Researcher: The target is a ferritin-like domain-containing protein from a Deltaproteobacteria bacterium, possibly just one domain of it. The site spans several helices and nearby loops, and the binder is a 64-residue minibinder.

Target sequence: MSASRRVLSEWRNRAEAEYSSAAVAARVVHNLIATGMPRALIHTGQRIVNDELDHAELSLGVWRALGGEGEVQVDVTRLTPPEGPPLLLLAEDVLRAFCVGETVAVPLFAAMRAGAEHPAVLSALERILRDEAVHRAFGWDALEALVALDPAGVPPFMAQRLPEALMSCRKAYVVPHTTQIRLTPEERAAGLIDLHEYEQIVEACVEESILPRFARLGITPAG

Starting binder: MERMTKEELVSKHLHDNFLQLMLGQDIGNEATSDEGHVEFERLFSIYENTDDEDAYERLDEMLR

Predicted starting complex, target first:
Amino acid sequence: MSASRRVLSEWRNRAEAEYSSAAVAARVVHNLIATGMPRALIHTGQRIVNDELDHAELSLGVWRALGGEGEVQVDVTRLTPPEGPPLLLLAEDVLRAFCVGETVAVPLFAAMRAGAEHPAVLSALERILRDEAVHRAFGWDALEALVALDPAGVPPFMAQRLPEALMSCRKAYVVPHTTQIRLTPEERAAGLIDLHEYEQIVEACVEESILPRFARLGITPAG
Amino acid sequence: MERMTKEELVSKHLHDNFLQLMLGQDIGNEATSDEGHVEFERLFSIYENTDDEDAYERLDEMLR
């Protein structure tokens, strides 16, 4: 009764996404080791695994504080890692999950915190935001290391895949344009943002951060 | 169990789509095109008024 079903679902889903991100980070750590990446990157990757598990626990804590009851089950069958050459698997994850995904995640979480009023929500979002800045930086550091490892192969690989990665990112956050979906003051205070705000933040982030950062490494979307 | 509101349905799929993006899977999200949006609204009206399971399944698919 204390929070709406939408708010409870949102925080449960955040917890599941955070837990699943730990699995992605763990397979990245494996592939950093398997490709001989610098020890400092490997240690940061290992920290990210722990951070994502901590974030999942924080999000579950918010869910419970807002009236969530019972147990939350994560569908782990979706977490089976892909098979393939370690370098290509690492490059794909660095591209999609970190350079694109984590870079977009920071301004999204910042928008959620800006309207939040509930103490548990504020506490969780402040910790998550602090850590996500490190996760974002890791993605661009790992991209630089990938380029250094294979300067002839990695930039064309990234350029070829970047259009689809950006399209997928946009499609992940775009709502039906004429759908009248409204955010209540209570939902905003609980750390939700307007659904159309996701689209606006993602587009600004792609244009102002993601594309320029790739361009600094000589990588522009192919086609 | 109460039927999902439009807000709940769309919000659920934003997080499912983020998970798919993170895992490296393709995202369709048909409901964002002009044609797809019209069909989304038609199907949601059916679901809302009749709790039609086929309408729900198609809505779920359109948002992926």

Modeller: All the structures and binding outcomes here are computed, with no measured affinities behind them. Each round compares a mutated binder with the parent, meaning the best design so far.

Researcher: The first mutation is Q20D. In the binder's first helix, Gln20 only grazes the target's Arg78. What happens?

Modeller: Predicted affinity increases, and Q20D is carried forward. Asp20 forms a salt bridge with Arg78, so pairing opposite charges is a likely reason. The binder's Asp26 also gains a salt bridge to the target's Arg96, while some contacts near the binder's N-terminus disappear.

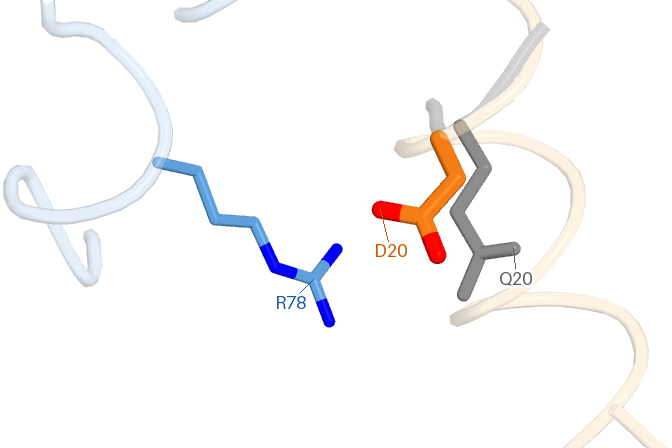
Q20D beside the target's Arg78, with the old side chain gray, the new one orange and target residues blue. In every panel, a dashed line is a polar contact in that particular model; only those that persist from model to model count as bonds in the text.

Researcher: What about E41S, in the second helix? Glu41 starts out hydrogen-bonded to the target's Thr179, but has no lasting contact in the current parent.

Modeller: It is predicted to boost binding greatly, and this becomes the parent. Ser41 rests against the target's Pro176 and the pose shifts, restoring N-terminal contacts but breaking the bridge from binder Asp26. Removing an unpaired charge may let the helix settle against this nonpolar patch, though the shift makes the cause hard to isolate.

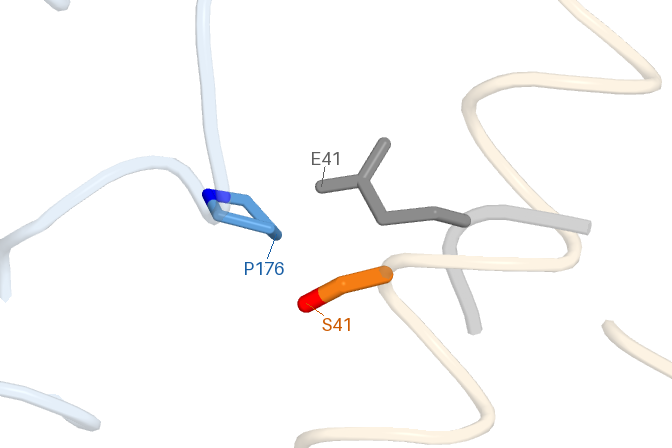
E41S near the target's Pro176, with the old binder laid onto the new pose.

Researcher: Next door is F40Y. In this pose, Phe40 makes no consistent contact with the target.

Modeller: Predicted affinity is essentially unchanged, so the parent stays. Tyr40 doesn't engage the target either, which probably leaves its added hydroxyl with nothing to contribute.

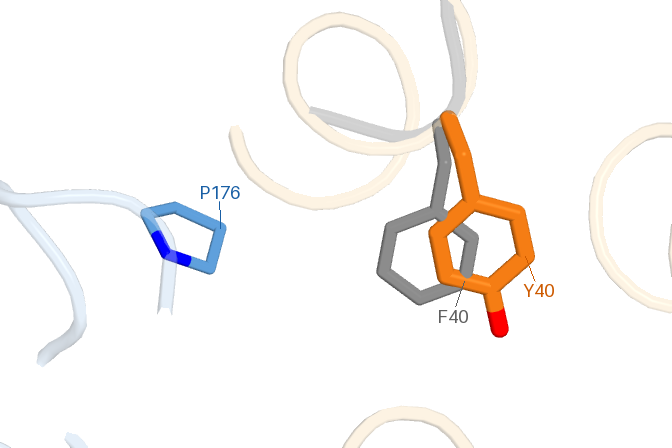
F40Y with the target's Pro176.

Researcher: How does L14P fare? Leu14, in the first helix, lies against the target's Ala172 and Tyr173.

Modeller: Predicted affinity decreases sharply, and the mutation is dropped. Pro14 only brushes the target's Lys171, Ala172 and Val175. Proline lacks the backbone NH needed for helical hydrogen bonding, so it probably distorts this helix as well as giving up leucine's hydrophobic contacts.

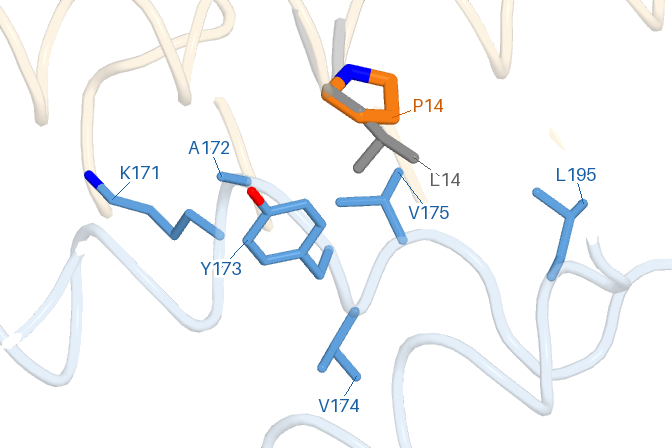
L14P among target residues including Ala172, Tyr173 and Val175.

Researcher: Further along that helix comes M22L. Met22 touches the target's Ala97.

Modeller: The swap is predicted to be tolerated, without improving on the parent. Leu22 sits against the target's Ser20, Ser21 and Val24 instead, apparently trading one modest set of contacts for another.

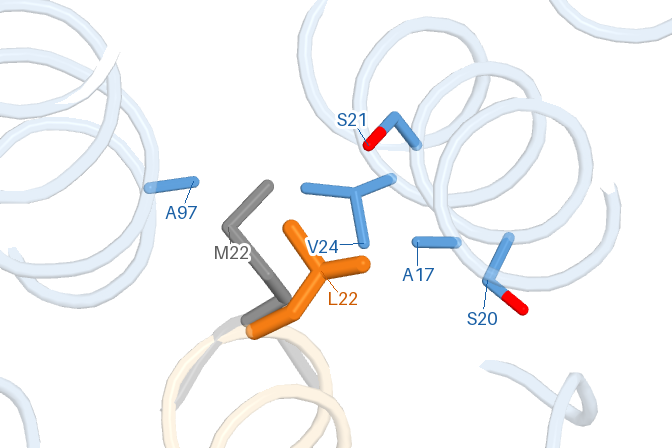
M22L with the target's Ser20, Ser21, Val24 and Ala97.

Researcher: And I27F? Ile27, in the loop between the binder's helices, leans on the target's Arg78.

Modeller: Predicted binding stays level, and Ile27 remains. Phe27 leans on the same arginine. An aromatic ring can interact favorably with arginine, but here it seems to offer nothing beyond what isoleucine provides.

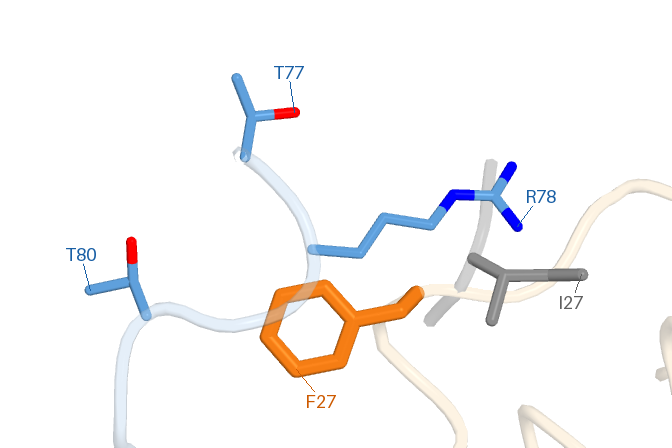
I27F beside the target's Thr77, Arg78 and Thr80.

Researcher: F18V shrinks a first-helix residue that contacts the target's Ala17 and Tyr173. What follows?

Modeller: There is little change in predicted affinity, so the parent keeps Phe18. Val18 meets the target's Ala172 and Tyr173, while the binder's Met22 moves from the target's Ala97 to Ala17. That rearrangement may compensate for the missing ring.

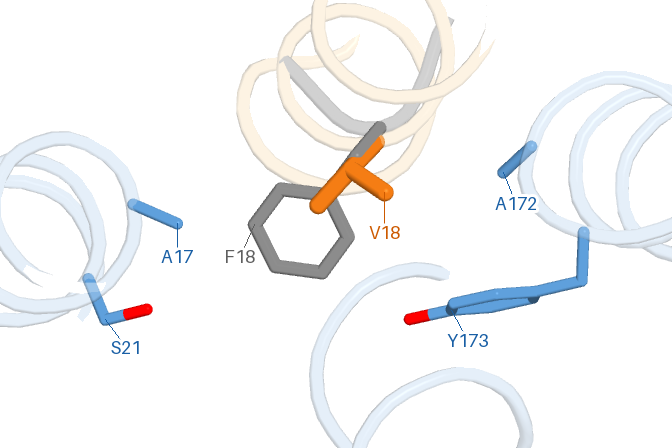
F18V with the target's Ala17, Ala172 and Tyr173.

Researcher: Now S41W, where the binder's Ser41 touches the target's Pro176.

Modeller: This is predicted to be advantageous, and Trp41 enters the parent. It covers the target's Val175 as well as Pro176, although the binder's Glu48 loses a hydrogen bond to the target's Thr179. The broad indole ring probably buries more of this nonpolar patch. Since both serine and tryptophan are favored over glutamate, its drawback seems more likely to be charge than size.

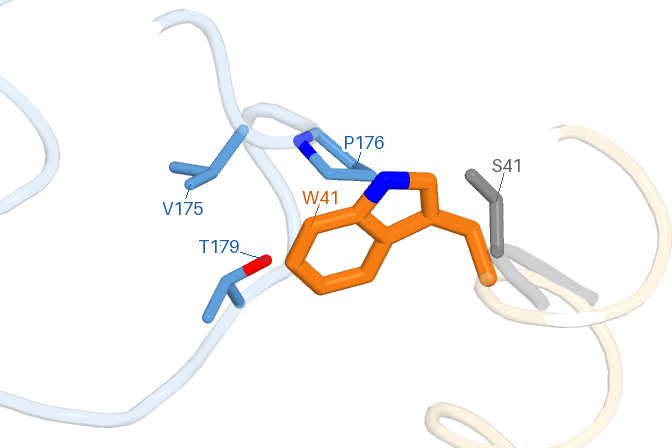
S41W with the target's Val175, Pro176 and Thr179.

Researcher: What does S33G do? Ser33 is in the binder's connecting loop, just within reach of the target's Lys171.

Modeller: It is predicted to be neutral and isn't kept. Gly33 has the same marginal contact, suggesting that the serine side chain adds little at the interface.

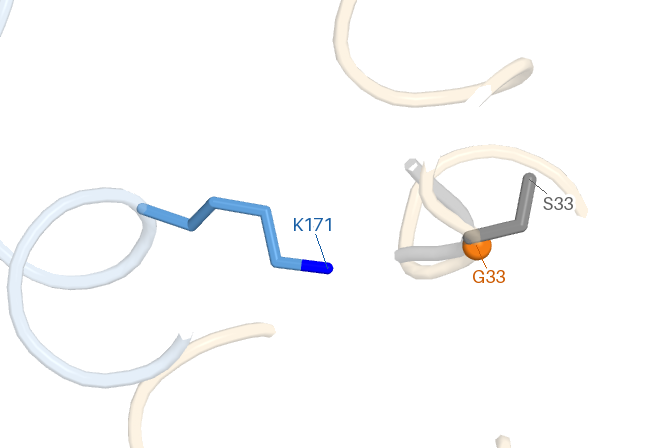
S33G near the target's Lys171.

Researcher: Consider E48Q in the second helix. Glu48 lies along the target's Thr179 and Gln180, and hydrogen-bonds to the backbone of Gln180 and Ile181.

Modeller: Predicted affinity holds steady, leaving the parent as it is. Gln48 lies along the same residues and bonds to the target's backbone at Thr178 and Gln180, while the binder's Phe44 loses touch with the target's Ile181. The negative charge appears dispensable.

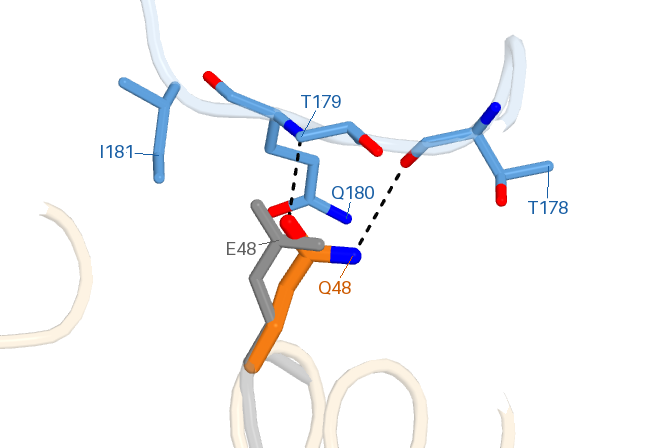
E48Q along the target's loop from Thr178 to Ile181.

Researcher: Then L14V. In this parent, Leu14 contacts the target's Ala172, Tyr173 and Val175.

Modeller: Valine is predicted to be tolerated, with no gain, so Leu14 stays. Val14 reaches only Ala172. As losing those other contacts costs so little, proline's large predicted penalty probably comes mainly from its effect on the backbone.

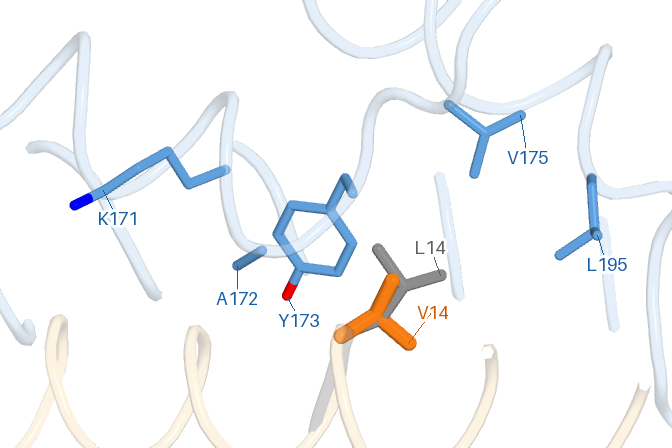
L14V with the target's Ala172, Tyr173 and Val175.

Researcher: How about E48M? The parent's Glu48 still runs beside the target's Thr179 and Gln180, with its two backbone partners.

Modeller: The predictions show no real difference in binding, and Glu48 is retained. Met48 keeps the contact with Thr179 and Gln180 but makes no hydrogen bonds. Those bonds may bring little net benefit, since polar groups must shed water to form them.

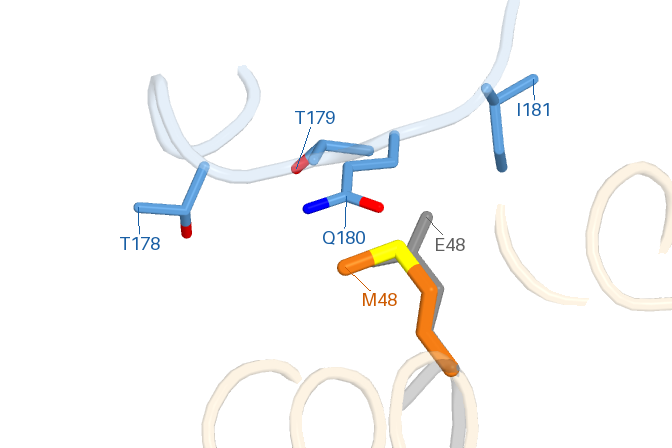
E48M beside the target's Thr179, Gln180 and Ile181.

Researcher: At the binder's N-terminus there is E2D. Glu2 forms a salt bridge with the target's Arg5.

Modeller: Predicted affinity hardly moves, and the parent stands. The shorter Asp2 loses the bridge and finds no regular partner. An ion pair at a chain end is probably too exposed and mobile to count for much.

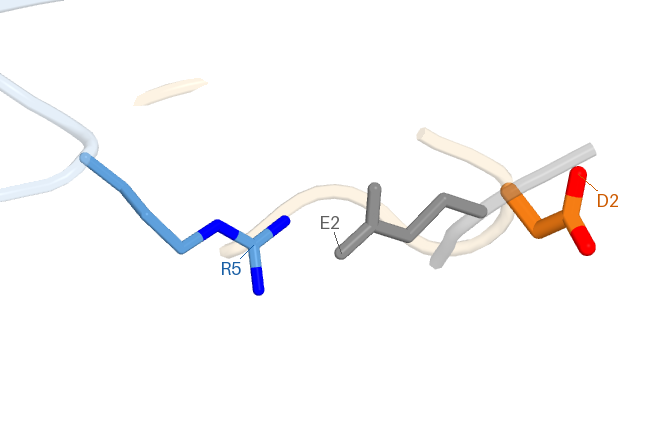
E2D near the target's Arg5.

Researcher: What of I27V, given that the binder's Ile27 rests on the target's Arg78?

Modeller: It is predicted neither to boost nor to diminish binding, and is set aside. Val27 keeps the contact. Valine, isoleucine and phenylalanine all fare alike, which suggests a loose fit with little preference for size.

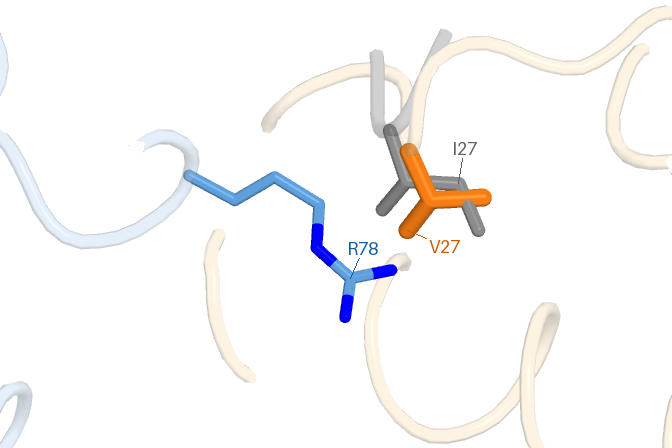
I27V beside the target's Arg78.

Researcher: Q25P is in the same loop. Gln25 hydrogen-bonds to the backbone of the target's Arg78 and touches its Pro82.

Modeller: This proline is predicted to be tolerated, though it doesn't displace the parent. Pro25 gives up both contacts and merely skims the target's Arg96, while the binder's Leu23 picks up the target's Val24. A loop can plausibly accommodate proline more easily than the middle of a helix can.

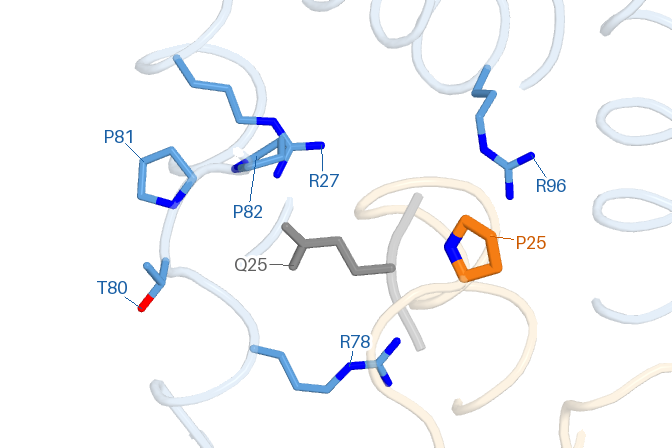
Q25P with the target's Arg78, Pro82 and Arg96.

Researcher: And M22D? The binder's Met22 now sits against the target's Ser21 and Ala97.

Modeller: Predicted binding is about the same, so Met22 stays. Asp22 hydrogen-bonds to both the side chain and the backbone of Ser21. These bonds may offset the lost nonpolar contact, letting the position accept either kind of chemistry.

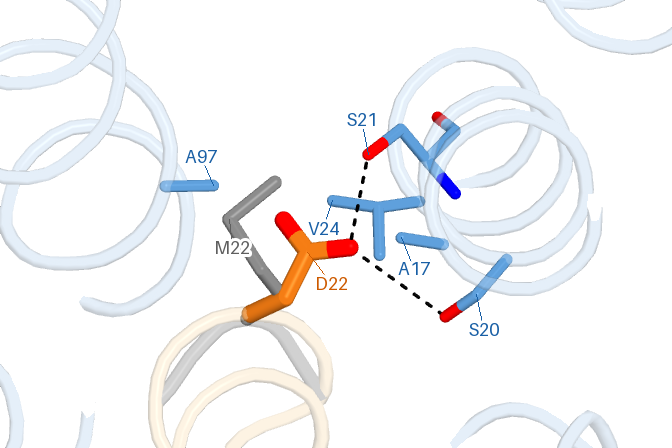
M22D with the target's Ser21, Val24 and Ala97.

Researcher: What happens with L23M? Leu23, in the first helix, contacts the target's Arg78 and Leu79, and its backbone hydrogen-bonds to the target's Arg27.

Modeller: Predicted affinity remains comparable, and the mutation isn't adopted. Met23 touches the target's Val24 and Leu79 and preserves the bond to Arg27. That bond uses the binder's backbone, which may explain why a similar hydrophobic side chain serves equally well.

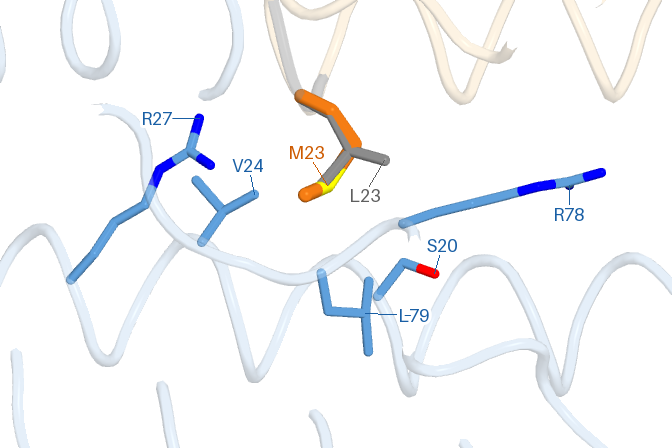
L23M with the target's Val24, Arg27, Arg78 and Leu79.

Researcher: Which design comes out best overall?

Modeller: The one carrying Q20D+E41W, with position 41 changed by way of serine. Its predicted binding is far better than the starting design's, and its interface is modelled with confidence.

Its sequence: MERMTKEELVSKHLHDNFLDLMLGQDIGNEATSDEGHVEFWRLFSIYENTDDEDAYERLDEMLR

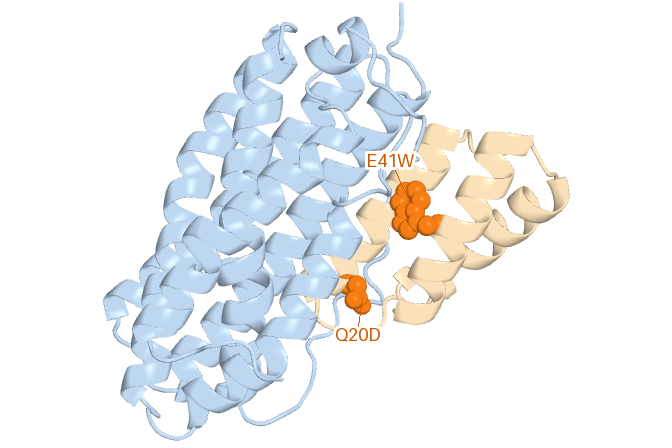
The whole final complex, with the target pale blue, the binder pale orange and side chains that differ from the start as orange spheres.

Researcher: So what does this target want from a binder?

Modeller: The predictions favor an acidic residue at binder position 20, near the target's arginines. Asp20 first pairs with Arg78 but pairs with Arg96 in the best design, so its exact partner seems to depend on the pose. At position 41, they favor an uncharged residue against the target's Val175 and Pro176, with tryptophan the best of those tried.

The binder's first helix carries much of the modelled interface, with hydrophobic side chains at 10, 14, 18, 21, 22 and 23. Positions 10 and 21 are untested, while 14 and 18 accept valine, 23 accepts methionine, and 22 even accepts aspartate. Position 27 takes nonpolar residues of several sizes, and the substitutions at 2, 25, 33, 40 and 48 make little predicted difference. What the predictions argue against is an unpaired negative charge at 41 and, especially, proline within the helix at 14.